Interviewer: The target is the ascorbate-specific PTS system EIIA component from Anaerococcus.

Target sequence: MEFTDKNTEFDIVVKDWEQAILETGKLLEESGYANENYKYNIINDVKNYGSYIMISPNVVIPHTRPENGALKIGCTIITIKNDIYFDDNNKDAIKVLIGFTAIDNKNHLEMLKNIINIIEKGLVDKLNYFLNLSKKDKLIYLNSLVKGGK

Starting binder: GKEERLAVMKVQNKKARKRHFKKFKKAKTEKERLKVLIDFLEEAIKIEEKSPFDEYYLNGFRKLLIELKKML

Here is the predicted structure of the unmutated complex.
Amino acid sequence: MEFTDKNTEFDIVVKDWEQAILETGKLLEESGYANENYKYNIINDVKNYGSYIMISPNVVIPHTRPENGALKIGCTIITIKNDIYFDDNNKDAIKVLIGFTAIDNKNHLEMLKNIINIIEKGLVDKLNYFLNLSKKDKLIYLNSLVKGGK
Amino acid sequence: GKEERLAVMKVQNKKARKRHFKKFKKAKTEKERLKVLIDFLEEAIKIEEKSPFDEYYLNGFRKLLIELKKML
């Protein structure tokens, strides 16, 4: 897993959580990971089942089932400059969206393990540090979390 | 029916996430946050067991739970 200018978008302004997910899905589509329907299926899942994609106070992991538009395994990261919220959480602004696709259950598990590791190593205690980095330094930071040598 | 089960699931997911964030914000170490995430995932499995959908997420959650417990 590697982050580049093609699968990341930093410090964007959006009006609400739906737009944030649409931007995530657009980036997944432009990266070749998902088709155009994937983002709408994520929004539908959130509306129907609640905000299950928010596993850390400021970090969400937009995704849906492979048959809902996944083309290949992939991951994207977006950061939000302004404060936006899910309808049922006015205390924890959405700041980071880690979108992903998987093509089967094995890929899904492996992706979730990788994403959880990135969050724990760099997007909890050091979240504000990360958010204040330049766009270039954000890329360097994220890739250091993925490579996280022993 | 499906509609009633979806409505119950949505309410339960909202409550589970609220409890999860309270615990998550109180945790001070990566190990503590991992235990909180395990608790959240266990609750998510219970909710998903009542889902009107196939077992895609349920099977994934159960496998992930096993892997997270190994990390303790």

Designer: All structures and binding outcomes here are predictions, with no measurements behind them.

Interviewer: What does the binder mutation p.His20Glu do?

Designer: Predicted affinity falls sharply. His20, in the binder's first helix, hydrogen-bonds to the backbone of target Ile55. Glutamate may bring an unwelcome negative charge there, but the mutant cannot be placed reliably on the target, so that is an inference.

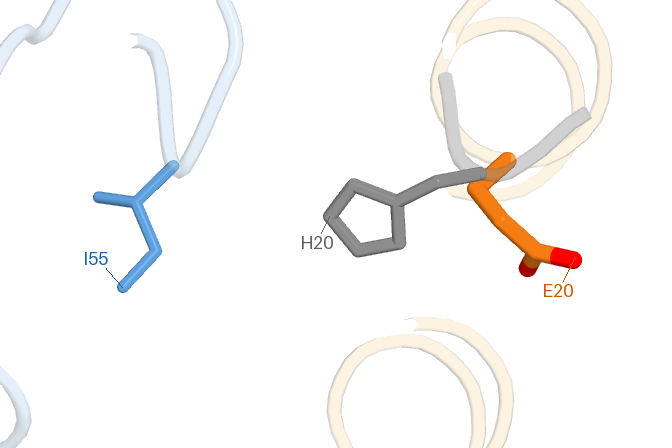
The p.His20Glu site beside target Ile55, with the old side chain gray, the new one orange and the target blue. Throughout, dashed lines are the polar contacts of just the one model drawn; the description keeps to bonds found in a majority of the models.

Interviewer: And p.Tyr57Leu, in the third helix?

Designer: Predicted affinity decreases. Tyrosine rests against target Arg65, whereas the shorter leucine finds no lasting partner in this design. Binder Leu68 gains contact with target Ile116, apparently too little compensation. The starting design remains the parent, the one each round builds on until something beats it.

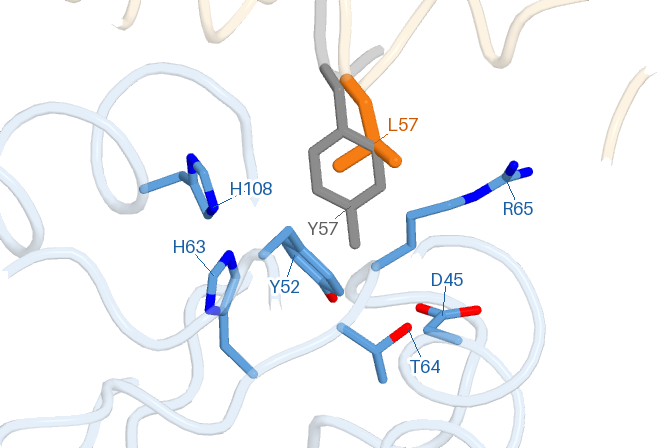
The p.Tyr57Leu site with target Asp45, Tyr52, His63, Thr64, Arg65 and His108.

Interviewer: What about p.His20Asp together with p.Phe53Met?

Designer: The pair is predicted to be deleterious. It replaces both the histidine bonded to target Ile55 and a loop phenylalanine lying against target Tyr49. The resulting binding arrangement is uncertain, and neither mutation can be blamed separately.

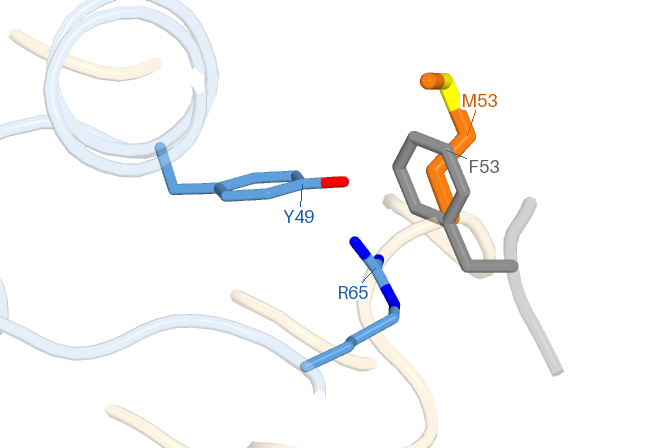
The p.Phe53Met site with target Tyr49 and Arg65.

Interviewer: How does p.Pro52Gly fare, in that same loop?

Designer: Predicted affinity rises, and this becomes the parent. Neither residue keeps contact with the target, but binder Tyr57 now settles against target Asp45, Tyr49 and Tyr52. Exchanging rigid proline for flexible glycine may let the loop and third helix seat differently. The gain comes although binder His20 loses its hydrogen bond and binder Leu64 leaves target Leu109.

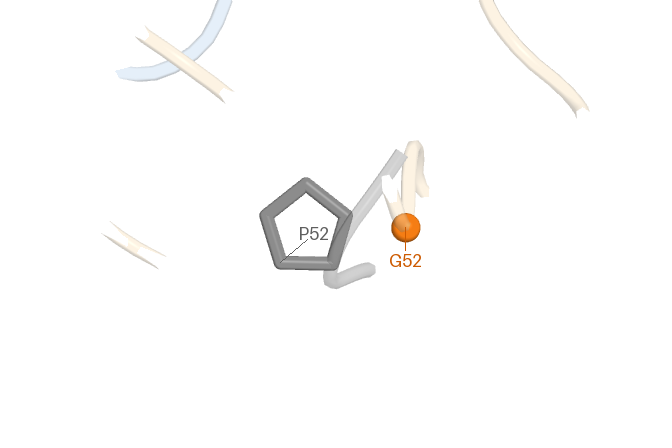
The p.Pro52Gly site, with the old binder overlaid on the new pose.

Interviewer: What happens with p.Leu6Ser, in the first helix?

Designer: It is strongly disfavored by the calculation. Leucine lies against target Tyr49, while serine only grazes target Asn48. Binder Tyr57 also loses target Tyr49, though binder Leu37 picks up target Ile116. A small polar side chain probably cannot cover that tyrosine ring as leucine does.

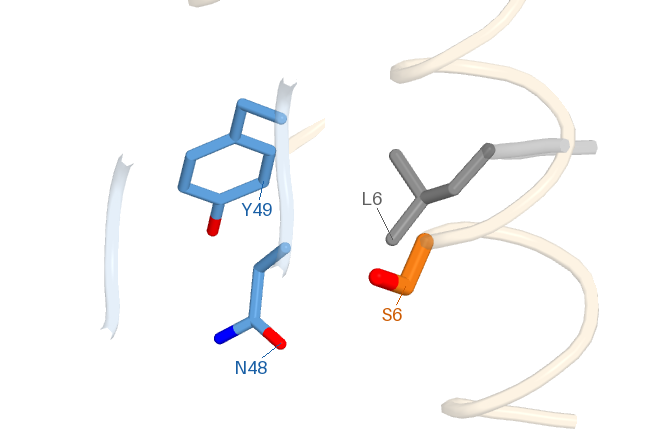
The p.Leu6Ser site with target Asn48 and Tyr49.

Interviewer: And p.Phe53Val, in the loop?

Designer: Predicted affinity decreases steeply. Phenylalanine spans target Tyr49 and Tyr52, but valine reaches only the former. Binder Tyr56 and Tyr57 also lose target His108 and Thr64, respectively. New hydrogen bonds from binder His20 and Asp54 do not make up for this, suggesting that the large ring helps seat the whole region.

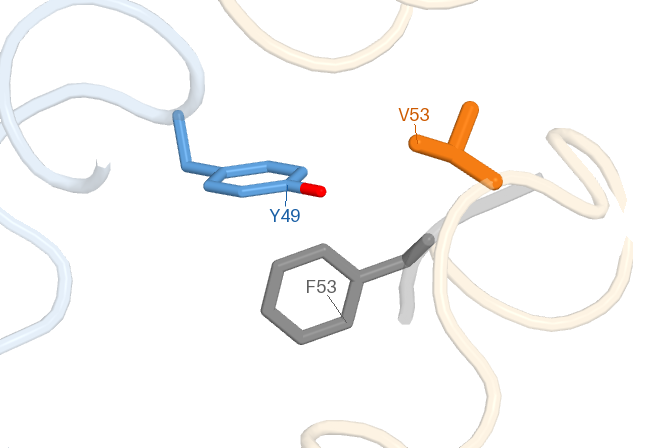
The p.Phe53Val site with target Tyr49, the old binder overlaid on the new pose.

Interviewer: What comes of combining p.Met9Val and p.Phe21Val?

Designer: Together they are predicted to be highly deleterious. In the parent's first helix, Met9 touches target Tyr49, and Phe21 covers the target stretch from Met54 to Pro57. Valine is shorter and less comfortable in a helix, which could matter at either site, but no dependable model of the complex emerges.

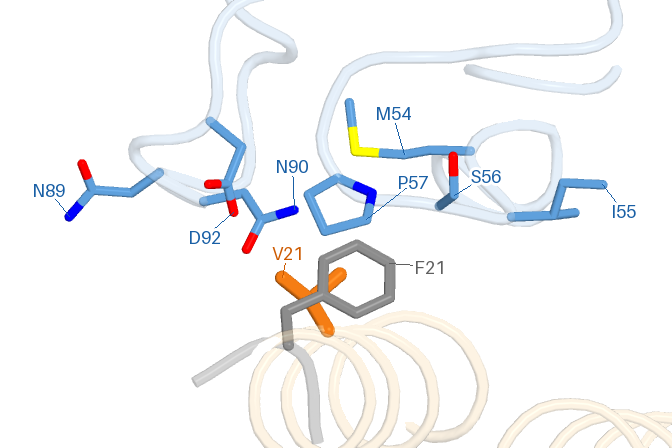
The p.Phe21Val site with target Met54, Ile55, Ser56, Pro57 and Asp92.

Interviewer: How about p.Tyr56Lys, in the third helix?

Designer: Predicted affinity falls. Tyrosine fits against target Arg65, Pro66 and His108, while lysine merely brushes target Asp104. The binder shifts, gaining hydrogen bonds from its first helix but losing the link between its Tyr57 and target Asp45. A broad ring likely suits this patch better than a flexible positive charge near arginine.

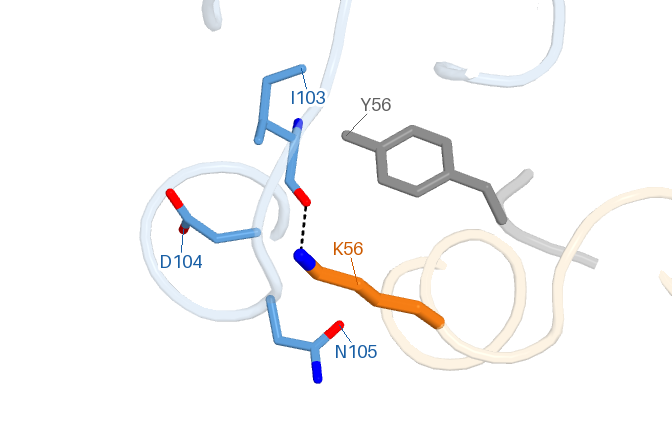
The p.Tyr56Lys site with target Ile103, Asp104 and Asn105, the old binder overlaid on the new pose.

Interviewer: What does p.Phe40Trp do in the second helix?

Designer: It is predicted to be neutral, so the parent stays. Either ring only skims target Met54 and Ile55, and the extra bulk seems to add nothing useful. Binder Lys14 loses contact with target Asp88 at no evident cost.

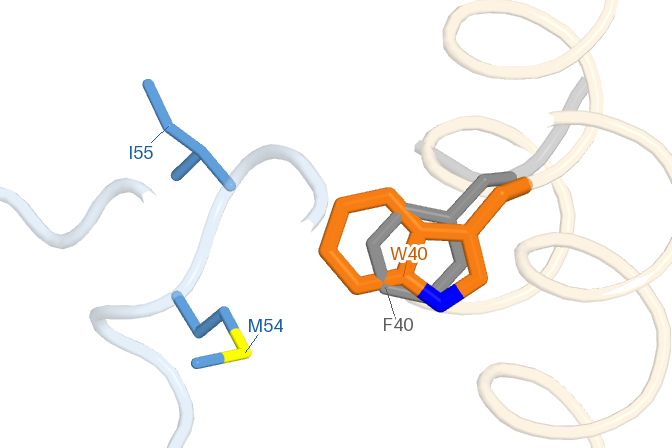
The p.Phe40Trp site with target Met54 and Ile55.

Interviewer: And the round with p.Arg17Tyr and p.Tyr57Ser?

Designer: Predicted affinity falls a long way. The parent's Arg17, in the first helix, hydrogen-bonds to target Ser51, and its Tyr57 to target Asp45, Tyr52 and Thr64. Disrupting these bonds or the packing of the ring could be responsible, but the mutant's placement is too uncertain to tell.

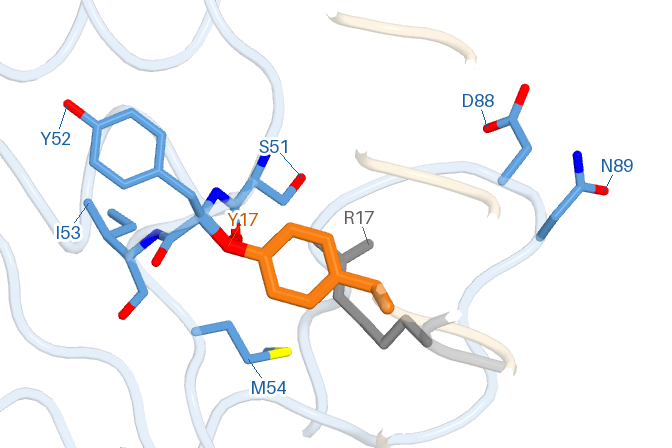
The p.Arg17Tyr site with target Ser51, Tyr52, Met54 and Asp88.

Interviewer: What about p.Leu37Val, in the second helix?

Designer: Predicted affinity is about unchanged, and the mutation is not kept. Leucine leans on target Ser56, while valine makes only glancing contact there and at target Ile55. Binder Tyr57 trades some packing for a hydrogen bond to the backbone of target Arg65. The site appears to tolerate a smaller hydrophobic residue.

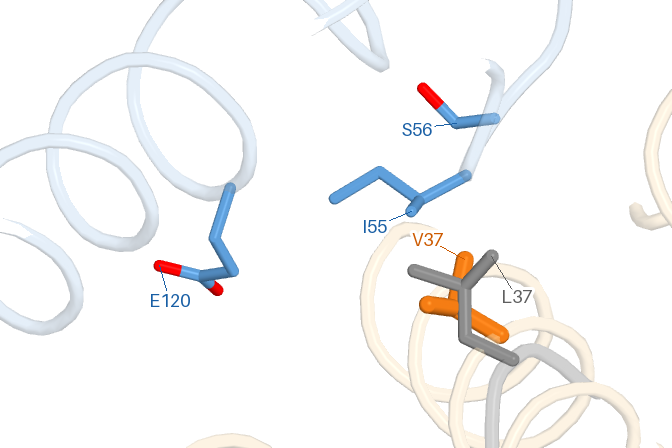
The p.Leu37Val site with target Ile55, Ser56 and Glu120.

Interviewer: How does p.Tyr57Trp fare?

Designer: The calculation disfavors it. Tryptophan still meets target His63 and Thor64, but gives up the tyrosine's hydrogen bonds and its packing against target Asp45, Tyr49 and Tyr52. The double ring may be the wrong shape for this space.

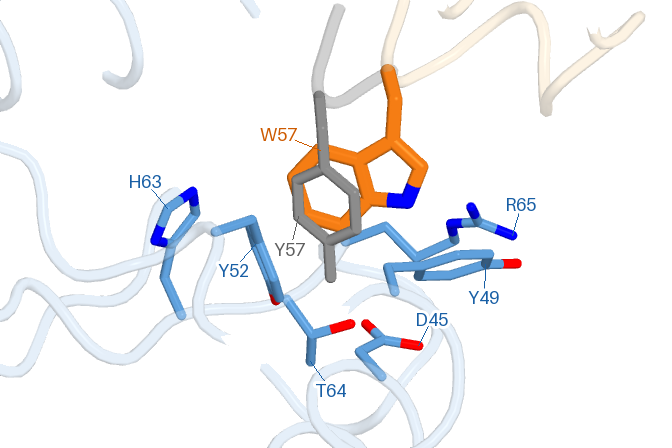
The p.Tyr57Trp site with target Asp45, Tyr49, Tyr52, His63 and Thor64.

Interviewer: And p.Phe21Met?

Designer: Predicted affinity decreases. Methionine touches the same target stretch, Met54 to Pro57, so its partners alone do not explain this. A flat, rigid ring may fit more snugly. Binder Arg17 also exchanges its bond to the backbone of target Ser51 for a salt bridge with target Asp88.

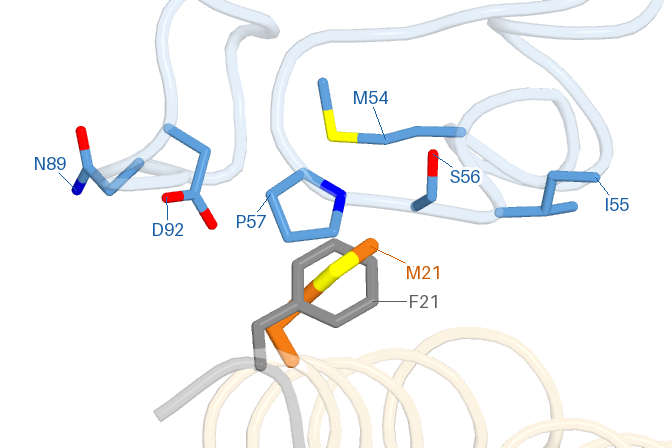
The p.Phe21Met site with target Met54, Ile55, Ser56 and Pro57.

Interviewer: What does p.Tyr57Leu do on the current parent?

Designer: This time predicted affinity increases, and the mutation is carried forward. Leucine nestles against target Tyr49, Tyr52 and Thor64 without any of the tyrosine's hydrogen bonds, so hydrophobic fit may matter more than those bonds. Earlier, leucine found no stable partner. The only sequence difference is binder Gly52, which presumably lets it reach this patch. A mutation's value can depend on its neighbors.

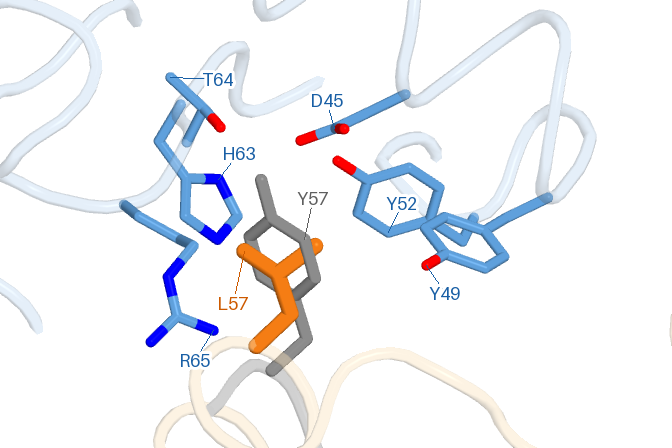
The p.Tyr57Leu site with target Asp45, Tyr49, Tyr52, His63 and Thor64.

Interviewer: What about p.Glu67Asp, further along the third helix?

Designer: That is predicted to be neutral and is not retained. Aspartate loses contact with target Leu109 but preserves the salt bridge to target Lys113. Charge seems to count for more than length here.

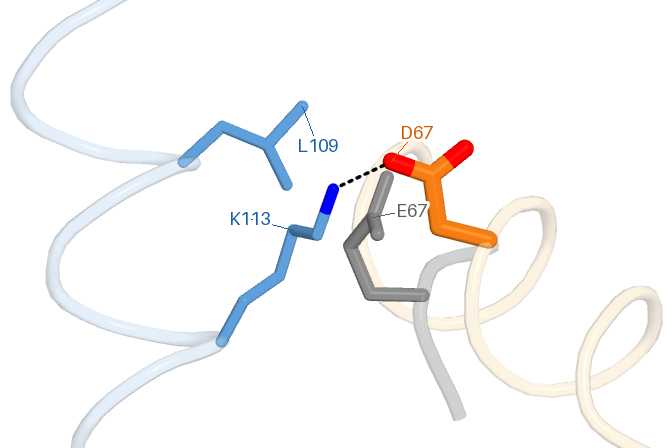
The p.Glu67Asp site with target Leu109 and Lys113.

Interviewer: And p.Glu48Val with p.Tyr56Leu?

Designer: The combination is heavily disfavored by the calculation. Glu48, in the binder's second helix, has a faint contact with target Tyr52 that valine lacks. Binder Leu56 keeps target Arg65 but loses target Pro66, and binder Phe53 and Leu57 part from target Tyr52 and Thor64, respectively. The region around the loop appears to loosen, though either mutation could be the cause.

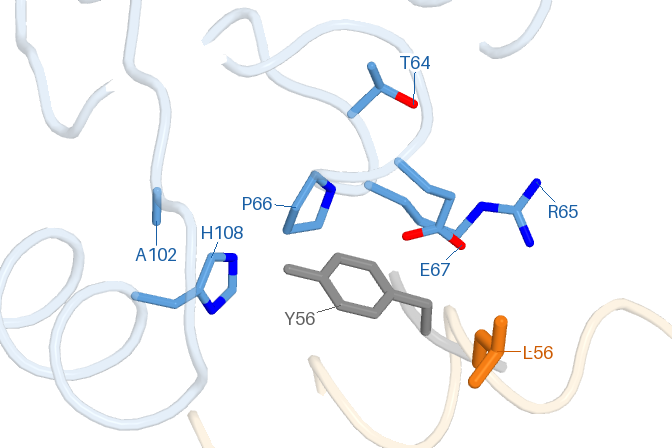
The p.Tyr56Leu site with target Thr64, Arg65, Pro66 and His108.

Interviewer: What happens with p.Glu30Met and p.Asp54Ala?

Designer: Predicted affinity falls greatly. Glu30, in the binder's second helix, sits near the like charge of target Glu120, while Asp54, in the binder's loop, forms a salt bridge with target Arg65 and touches target Tyr49. Losing the bridge may outweigh any relief from repulsion, but with paired mutations and no trustworthy structure, that is conjecture.

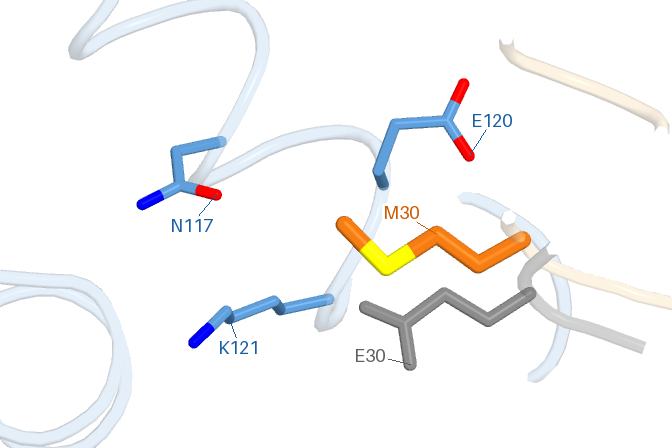
The p.Glu30Met site with target Asn117, Glu120 and Lys121.

Interviewer: How about p.Phe24Val with p.Lys63Glu?

Designer: The pair is predicted to be beneficial, and both join the parent. In the first helix, valine keeps target Pro57 but lets go of target Ser56 and Val124. In the third, glutamate lies against target Leu109, whereas lysine hydrogen-bonds to target Asn105. Binder His20 regains its bond to target Ile55, and binder Lys10 and Phe21 add target Gly50 and Asp92, respectively. The first helix may sit better, but neither mutation can take the credit alone.

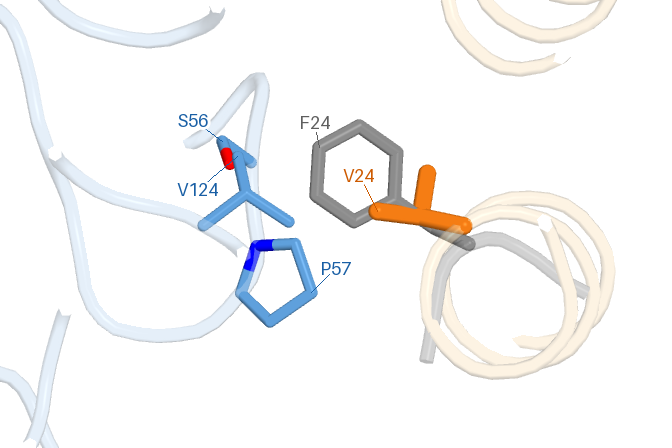
The p.Phe24Val site with target Ser56, Pro57 and Val124.

Interviewer: And p.Arg33Tyr, in the second helix?

Designer: Predicted affinity holds roughly steady, so arginine stays. Tyrosine gives up salt bridges with target Glu120 and Asp125 and instead rests on target Glu120 and Val124. Packing may compensate, or those bridges may contribute little.

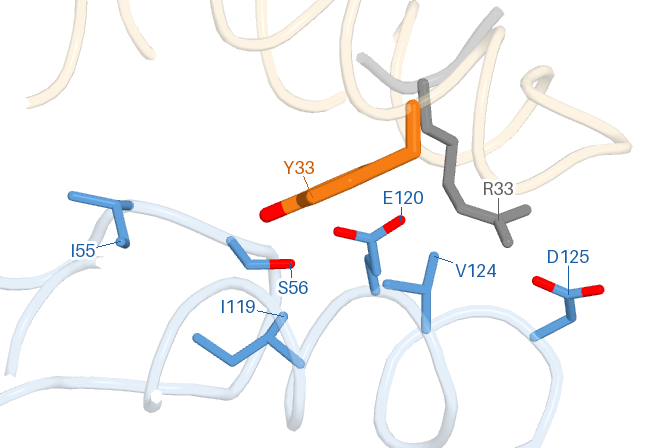
The p.Arg33Tyr site with target Glu120, Val124 and Asp125.

Interviewer: Which design comes out best overall?

Designer: The one carrying p.Phe24Val, p.Pro52Gly, p.Tyr57Leu and p.Lys63Glu. Its predicted affinity is far above that of the starting design, and its interface is modelled with confidence.

Final binder: GKEERLAVMKVQNKKARKRHFKKVKKAKTEKERLKVLIDFLEEAIKIEEKSGFDEYLLNGFRELLIELKKML

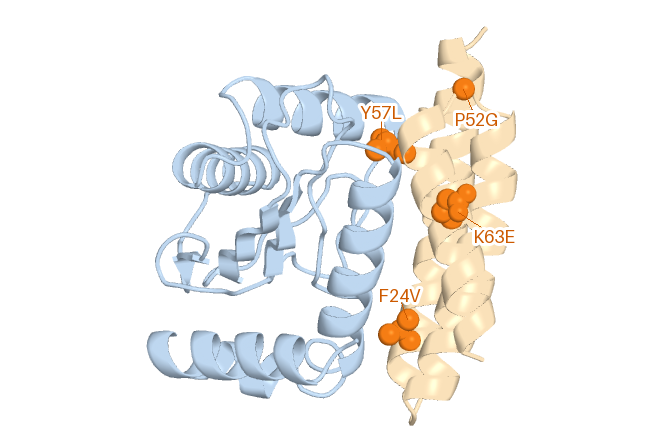
The whole final complex, with the target pale blue, the binder pale orange and the side chains that differ from the start as orange spheres.

Interviewer: What does this target want from a binder?

Designer: The predictions favor hydrophobic cover for target Tyr49 and Tyr52, supplied by binder Leu6, Phe53 and Leu57, with that last leucine helping only alongside binder Gly52. They also favor aromatic rings at binder position 21, over target Met54 to Pro57, and position 56, against target Arg65 and Pro66.

Among polar residues, they favor binder His20 beside the backbone of target Ile55, and accept either acid at binder position 67, facing target Lys113. Binder Met9, Arg17 and Asp54 look worth keeping, as does the combination of Val24 and Glu63, although that evidence comes only from paired mutations. Binder positions 33, 37 and 40 each tolerate the replacement tried.

The predictions argue against an acid at binder position 20, serine at 6, methionine at 21, valine at 53, lysine at 56 and tryptophan at 57.